Substitutions in a nanobody against ThiS

The target is the sulfur carrier protein ThiS from Dermatophilaceae: MPDPAHDHHLHAAPDEAPVDADPVGAVRVHVNDEPRTVATGTTCRDLVADLTGRAIGDDGRPLEGPGLGSALAVDGEVVPRGAWALTPLTDGARLEFVTAVQGG

The starting nanobody, numbered sequentially along the chain: QVQLVESGGGLVQAGGSLRLSCGASGTLSSLNVVGWYRQASGKQRELVASILRKGATAYADSVKGRFTISRDNAKNTVYLQMNSLKPEDTAVYYCKALRFRGEDGDEYWGQGTQVTVSS

Predicted starting complex, target first:
């Protein structure tokens, strides 16, 4: 049985609001029911990288190290890994991010 | 089944413009996202721009303000308008689309169209 292993998620602190952004430079989302503000143009790939602490390529796979068994839904629709880099976050979106060890 | 065919590439002088087209053989509205990638000789493929079915877009920093992605569902076509072209925009441009279906989805790629920007 694989060990679920990770019982801390402190790496995903939402503290990077840019102070020098244009007046229209941020969108507000919820990730696993927690509010988060990100810059306009931020994609699902960017969000997953921030949440996991891993550099994530345009195909949704980590650039180094073993693959992640993760799933992402936006407003109730699963966004496949190959679409993460293509999918901008939109204002008011509700995202659910889970690892494979949480079941899908 | 969806087939994607790119067109509109060619040779253009720096500062010029090109419009790429990505035609879909099936219904474009069934594809949740369409994007353009490019690959310069000897380089890794990179994302250029994408558009969601509902219209939201994203752009690589290197093309913001110069490139515009758009879609026309009636013609089953996604466009990439490329203005103020620079020699570093030289690459094969690929259209990619996904229909969301679980974690992996249905992924489709075109064969690519060459864009060459001369100084």
């Amino acid at each position: 049985m694989p060990d679920p292993a990770h019982d801390h998620h402190l790496h995903a602190a939402p503290d990077e609001a840019p102070v020098d952004a244009d007046p229209v430079g941020a969108v507000r989302v919820h990730v696993n029911d927690e509010p988060r503000t990100v810059a306009t143009g931020t994609t699902c790939r960017d969000l997953v990288a921030d949440l996991t602490g891993r550099a994530i390529g345009d195909d949704g796979r980590p650039l180094e190290g073993p693959g992640l068994g993760s799933a992402l839904a936006v407003d109730g629709e699963v966004v496949p890994r190959g679409a993460w880099a293509l999918t901008p976050l939109t204002d008011g979106a509700r995202l659910e991010f889970v690892t494979a060890v949480q079941g899908g | 089944q969806v087939q994607l065919v790119e067109s509109g590439g060619g040779l253009v002088q720096a500062g010029g413009s090109l419009r790429l087209s990505c035609g879909a053989s099936g219904t474009l509205s069934s594809l949740n996202v369409v994007g353009w990638y490019r690959q310069a000789s000897g380089k890794q493929r990179e994302l250029v721009a994408s558009i969601l079915r509902k219209g939201a877009t994203a752009y690589a920093d290197s093309v913001k303000g110069r490139f515009t992605i758009s879609r026309d569902n009636a013609k089953n076509t996604v466009y990439l308008q490329m203005n103020s072209l620079k020699p570093e925009d030289t690459a094969v441009y690929y259209c990619k689309a996904l229909r969301f279906r679980g974690e992996d989805g249905d992924e489709y790629w075109g064969q690519g169209t060459q864009v060459t920007v001369s100084s």

All structures and outcomes here are computed predictions, untested by experiment.

The first candidate makes substitutions S50F and G105R in the starting template. The binder's CDR2 Ser50 packs against target Leu86 and hydrogen-bonds to its backbone, while CDR3 Gly105 grazes target Pro80. With this pair included, the binder is predicted to fall far short of the template. No reliable pose emerges. Phenylalanine cannot make serine's hydrogen bond, and either larger side chain may crowd the interface.

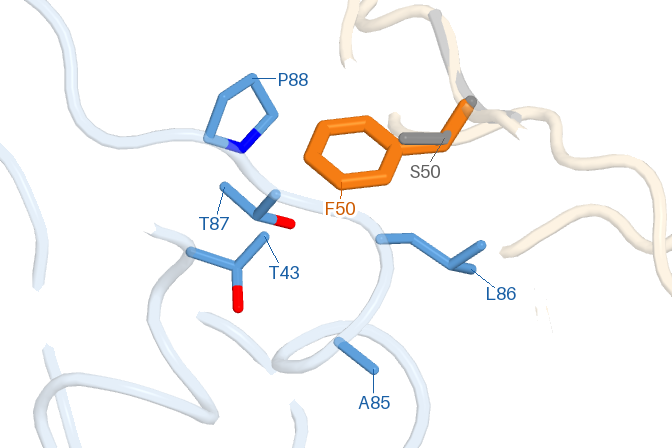
S50F laid onto the template's pose near target Leu86 and Pro88, with the old side chain gray, the new one orange and target residues blue. Dashes in these pictures mark polar contacts in a single prediction; the text follows the consensus of the predictions, so the two can differ.

Next come A58P, where CDR2 Ala58 rests on target Pro88, and G105A, at the glycine beside target Pro80. This variant is modelled as a far worse binder than the template. Its placement is uncertain. Both substitutions restrict the backbone, which may disturb the binder's shape.

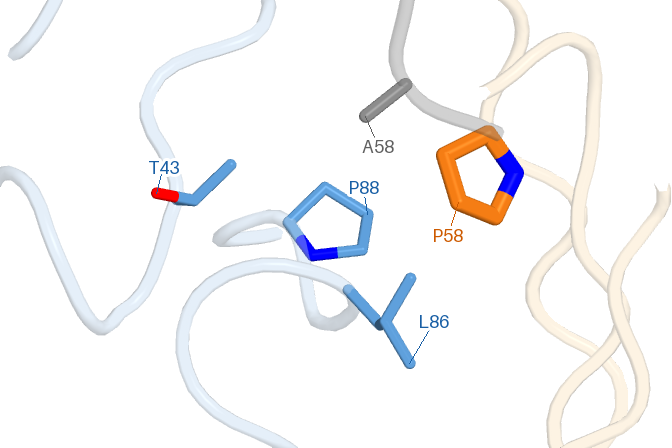
A58P near target Thr43, Leu86 and Pro88.

Consider L98F and F100K in CDR3. Leu98 packs on target Gly82 and Ala83, and Phe100 covers target Glu77, Val79, Pro80 and Ala83. Predicted affinity drops sharply relative to the template, and no dependable pose remains. Lysine probably suits this largely nonpolar patch poorly, and a ring at 98 may be too bulky.

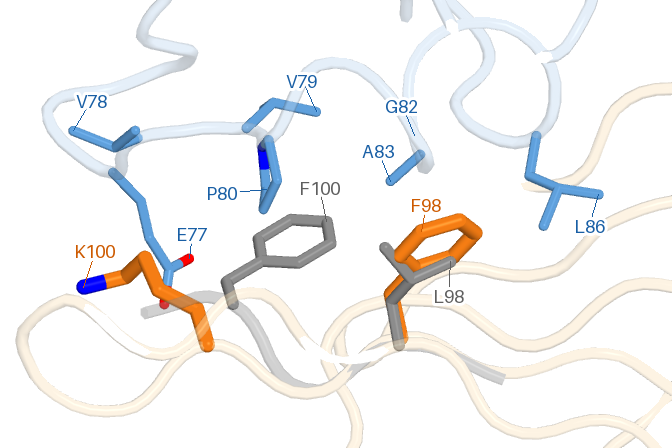
L98F and F100K near target Glu77, Val79, Pro80 and Ala83.

D104N and G105P replace the CDR3 aspartate that forms a salt bridge with target Arg81, and the glycine after it. Versus the template, this candidate is expected to be much the weaker binder. The model cannot place it confidently. Asparagine lacks the charge, but proline stiffening the loop is also a plausible cause.

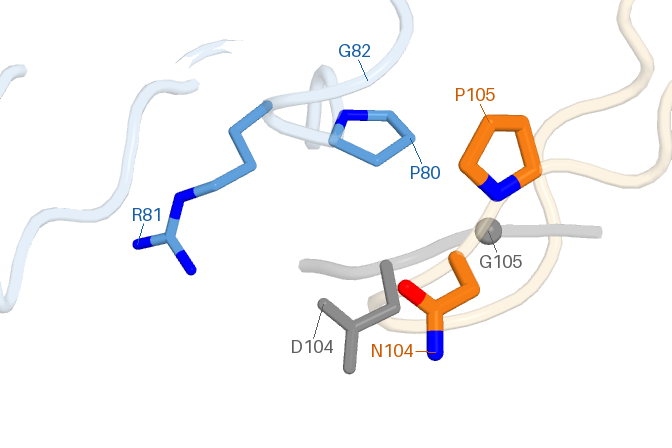
D104N and G105P beside target Pro80, Arg81 and Gly82.

L98V and F100Y alter the CDR3 pair lying over target Glu77, Val79, Pro80, Gly82 and Ala83. With both included, the binder is predicted to outbind the template, and becomes the new template. Val98 keeps target Ala83, and Tyr100 keeps target Glu77, Val79 and Pro80, although binder Asn32 loses its hydrogen bond to target Glu77. The contacts do not explain the gain, but a compact residue beside an aromatic one may fit well.

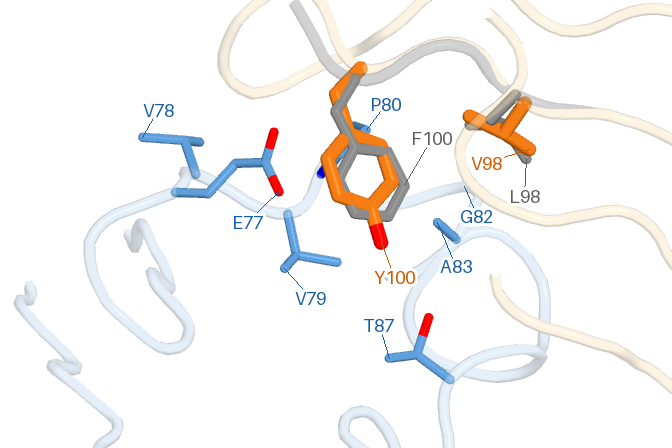
L98V and F100Y against target Glu77, Val79, Pro80 and Ala83.

The next candidate carries E103L, D104S and E107T in CDR3. Glu103 and Asp104 form salt bridges with target Arg81, Glu103 also bonds to its backbone and touches target Ala71, and Glu107 skims target Gly82. The variant is computed to be a better binder than the template, and all three substitutions carry forward. Leu103 retains a backbone hydrogen bond with target Arg81, while Ser104 bonds to target Arg81 and the Gly82 backbone. The salt bridges appear dispensable, and shedding negative charge may help against this acidic target.

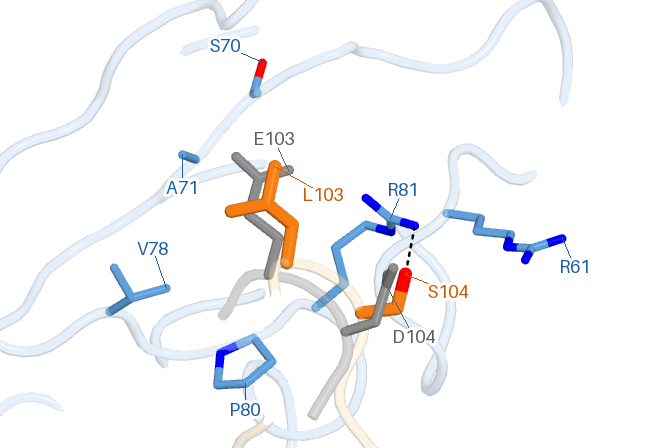
E103L and D104S near target Ala71, Pro80 and Arg81.

Consider V98F and L103E, where binder Val98 packs on target Gly82 and Ala83 and Leu103 pairs with the target's Arg81 backbone. Modelled affinity falls far below the template's, with no trustworthy pose. Earlier templates tolerate Glu103, so suspicion falls on Phe98, again perhaps too large for this spot.

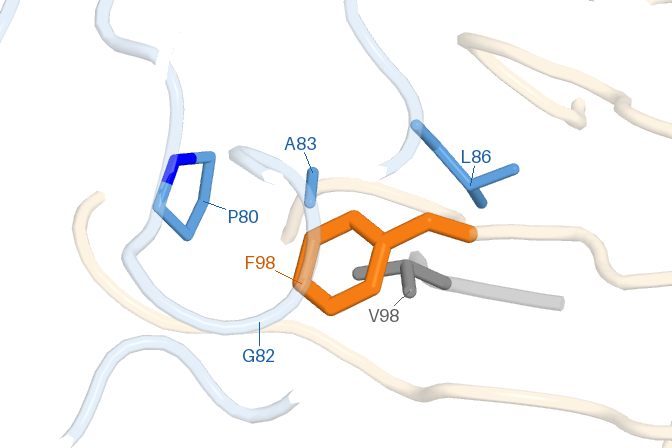
V98F near target Gly82, Ala83 and Leu86.

V33F, S50I and S104E span all three CDRs. Val33 touches target Ala83 and Leu86, Ser50 bonds to the target's Leu86 backbone, and Ser104 bonds to target Arg81 and Gly82. Versus the template, this candidate is predicted to be far weaker. It finds no settled pose. Crowding around target Leu86 and loss of the Ser50 hydroxyl are plausible reasons, though no substitution is isolated.

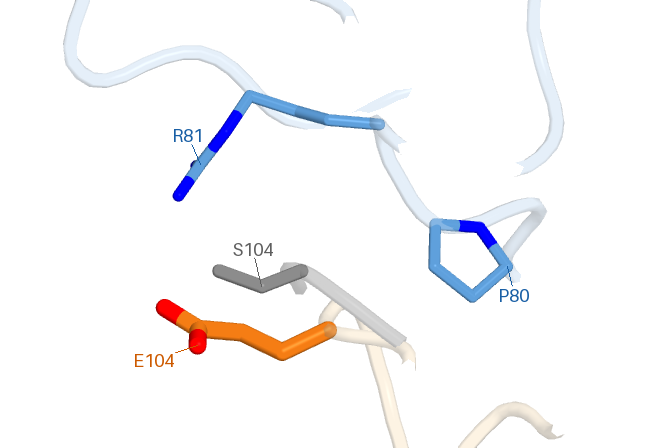
S104E laid onto the template's pose beside target Pro80 and Arg81.

L52N replaces a CDR2 leucine that now only brushes target Thr87, and Y100F trims the ring lying on target Glu77, Val79 and Pro80. With these included, the binder is expected to outperform the template, and takes its place. Asn52 hydrogen-bonds to target Thr90 and the Pro88 backbone, and Phe100 reaches target Ala83 again. Binder Asn32 and Arg53 also engage target Glu77, while contacts with target Asp58 lapse. An amide seems well matched to this polar edge, but the pair shares the credit.

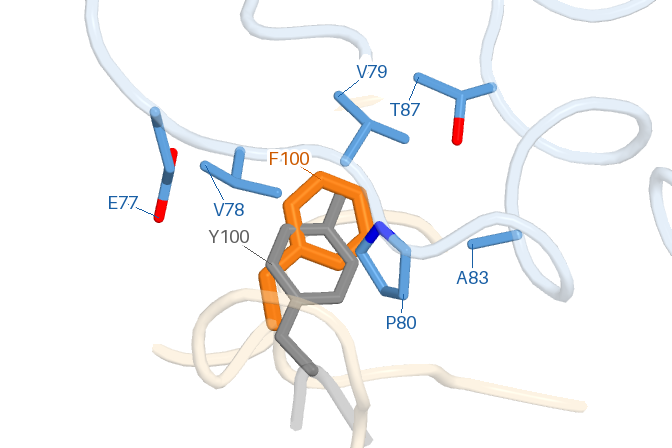
Y100F over target Glu77, Val79, Pro80 and Ala83.

Next are F100P, at the binder's ring spanning target Glu77, Val79, Pro80 and Ala83, and T107E, at a threonine with no stable contact. The variant is modelled as a much poorer binder than the template. The pose shifts, Pro100 touches only target Pro80, and Glu107 grazes target Gly82. Losing the broad aromatic surface is the likeliest cause.

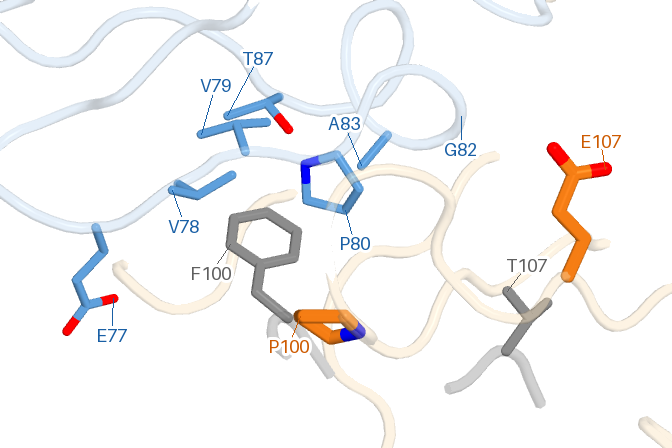
F100P and T107E near target Val79, Pro80 and Gly82.

Consider T57W and A58M in CDR2, where Thr57 lightly touches target Gly41 and Pro88 and Ala58 packs on both. Predicted affinity is about level with that of the template, which stays. Trp57 rests on target Thr40, and Met58 on target Gly41 and Thr43. This rim apparently has room for bulk without rewarding it.

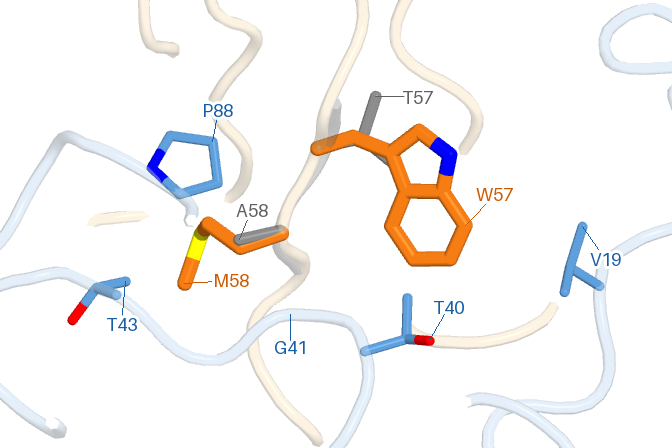
T57W and A58M near target Thr40, Gly41 and Thr43, with the old binder laid onto the new pose.

T57L and A58Q change the same binder residues beside target Gly41 and Pro88. Versus the template, this candidate is computed to be much weaker. It docks differently, with Gln58 on target Val24 and Leu57 making no lasting contact. Since methionine is tolerated at 58, glutamine's polarity may matter more than its size.

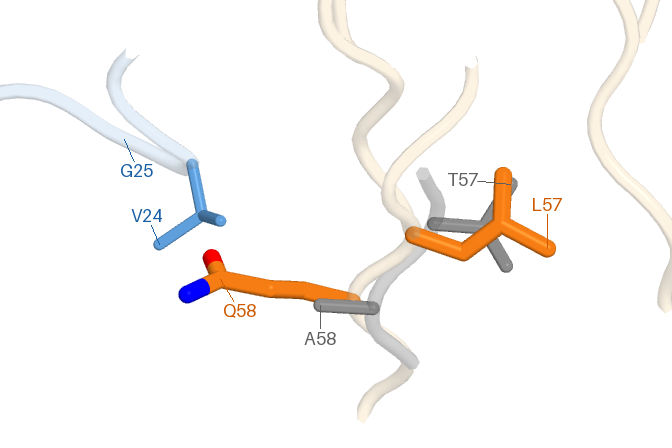
T57L and A58Q near target Val24 and Gly25, with the old binder laid onto the new pose.

S50M and T57V replace the binder serine bonded to the target's Leu86 backbone and the threonine skimming target Gly41 and Pro88. With both present, the binder is predicted to trail the template badly. The pose moves, and Met50 packs on target Leu86 and Pro88 without the hydrogen bond, while Val57 stays peripheral. Extra packing seemingly cannot replace a small hydroxyl at 50.

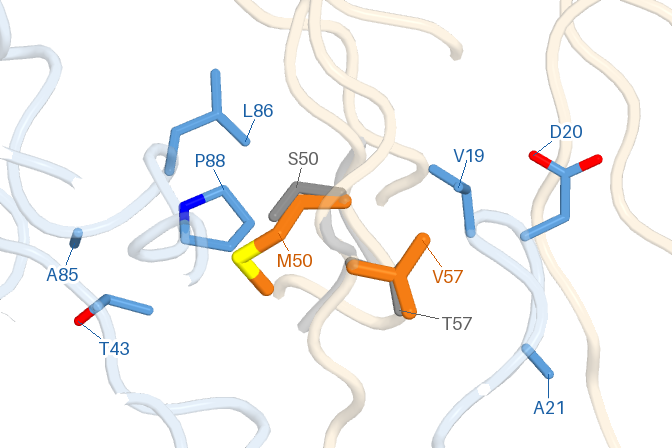
S50M and T57V near target Thr43, Leu86 and Pro88.

S104D and T107E restore starting CDR3 residues. Ser104 now merely grazes target Pro80, and Thr107 has no persistent contact. The variant is expected to be a far worse binder than the template. In a different pose, Asp104 pairs with target Arg36 but sits near target Asp50, and Glu107 engages target Arg28 and Thr37. In this context, the added charges may favor a competing, poorer arrangement.

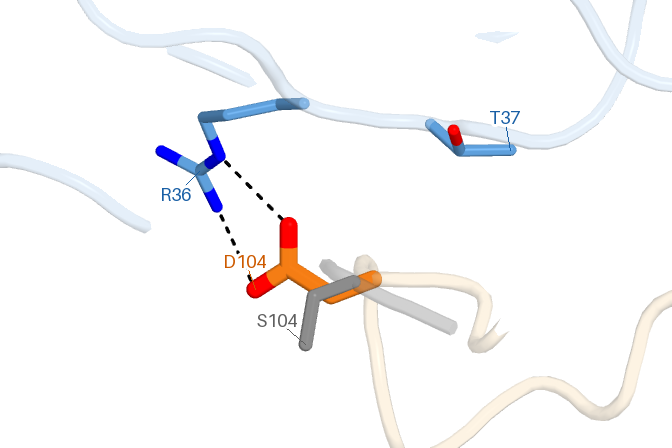
S104D near target Arg36 and Thr37, with the old binder laid onto the new pose.

Consider G102L and S104L in CDR3. Gly102 brushes target Val78 and Pro80, and Ser104 brushes target Pro80. Modelled affinity is greatly lowered relative to the template. Both leucines make only glancing contact, so the interface offers little explanation; the loop may need glycine's flexibility.

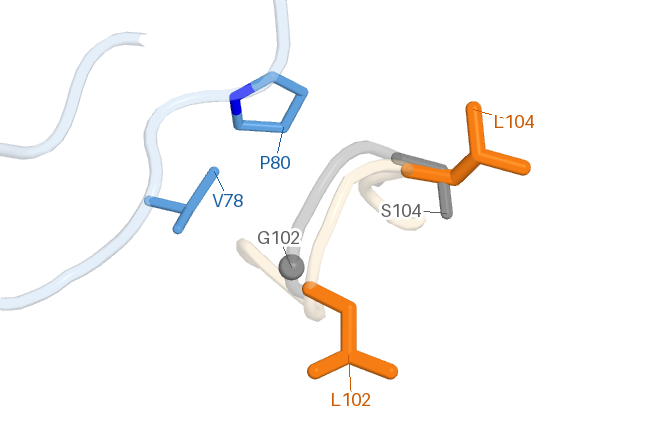
G102L and S104L near target Val78 and Pro80.

G35K changes a CDR1 glycine just touching target Leu86, and F100K changes the binder's ring over target Glu77, Val79, Pro80 and Ala83. Versus the template, this candidate is predicted to bind far more weakly. No credible pose appears. Both lysines probably bring charge to surfaces that prefer nonpolar partners.

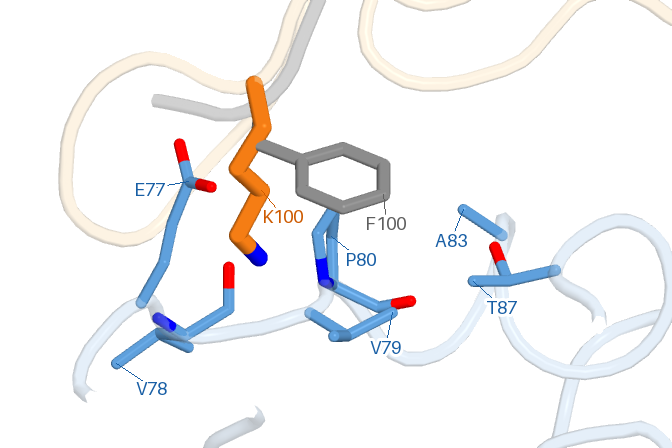
F100K laid onto the template's pose near target Glu77, Val79 and Pro80.

T57P and G102K alter binder residues lightly touching the target, Thr57 at Gly41 and Pro88 and Gly102 at Val78 and Pro80. With these included, the binder is expected to underperform the template. Contacts hardly change and do not explain the loss, though either substitution could strain the backbone.

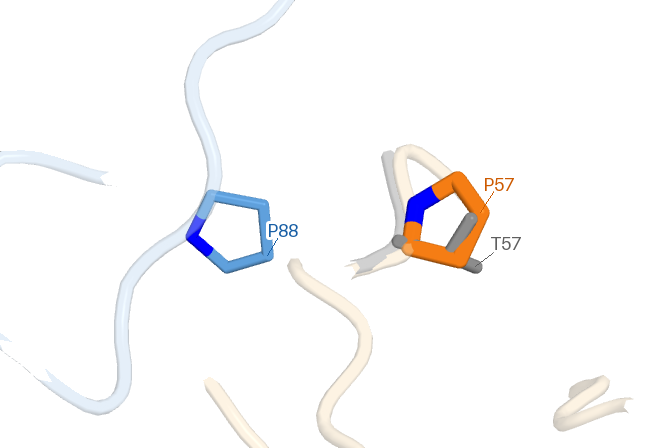
T57P beside target Pro88.

The best design overall carries L52N, L98V, E103L, D104S and E107T. It has a confidently modelled interface and is predicted to bind far better than the starting nanobody.

Its sequence is: QVQLVESGGGLVQAGGSLRLSCGASGTLSSLNVVGWYRQASGKQRELVASINRKGATAYADSVKGRFTISRDNAKNTVYLQMNSLKPEDTAVYYCKAVRFRGLSGDTYWGQGTQVTVSS

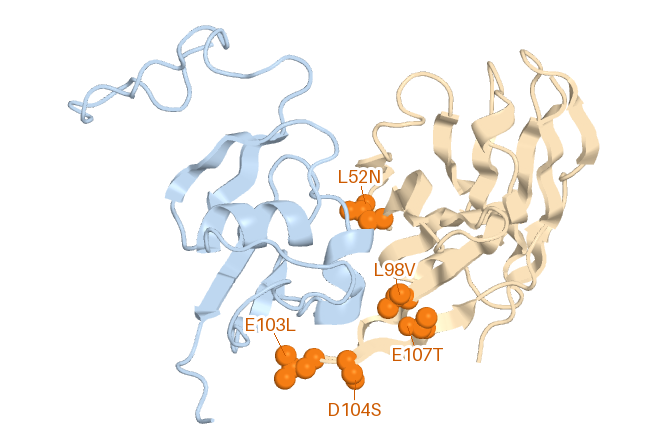
The final complex, with the target pale blue, the binder pale orange and side chains that differ from the start as orange spheres.

The predictions favor a binder that surrounds target Leu86 with Val33, Tyr37, Leu47 and Lys96, and bonds to its backbone through a small hydroxyl at Ser50. They favor an aromatic ring at binder position 100 over target Val79 and Pro80, with a compact aliphatic residue at 98. Polar binder groups serve the edges: Asn52 meets target Pro88 and Thr90, Asn32 and Arg53 meet target Glu77, and Lys54 meets target Asp75. Small Ala56 and Ala58 suffice against target Thr90, Gly41 and Pro88.

The predictions also favor neutral residues at binder positions 103, 104 and 107 over salt bridges to target Arg81. They argue against bulk at 50 or 98, lysine or proline at 100, and replacing the glycines at 35, 102 and 105. Because every candidate combines substitutions, these preferences remain inferences about individual positions.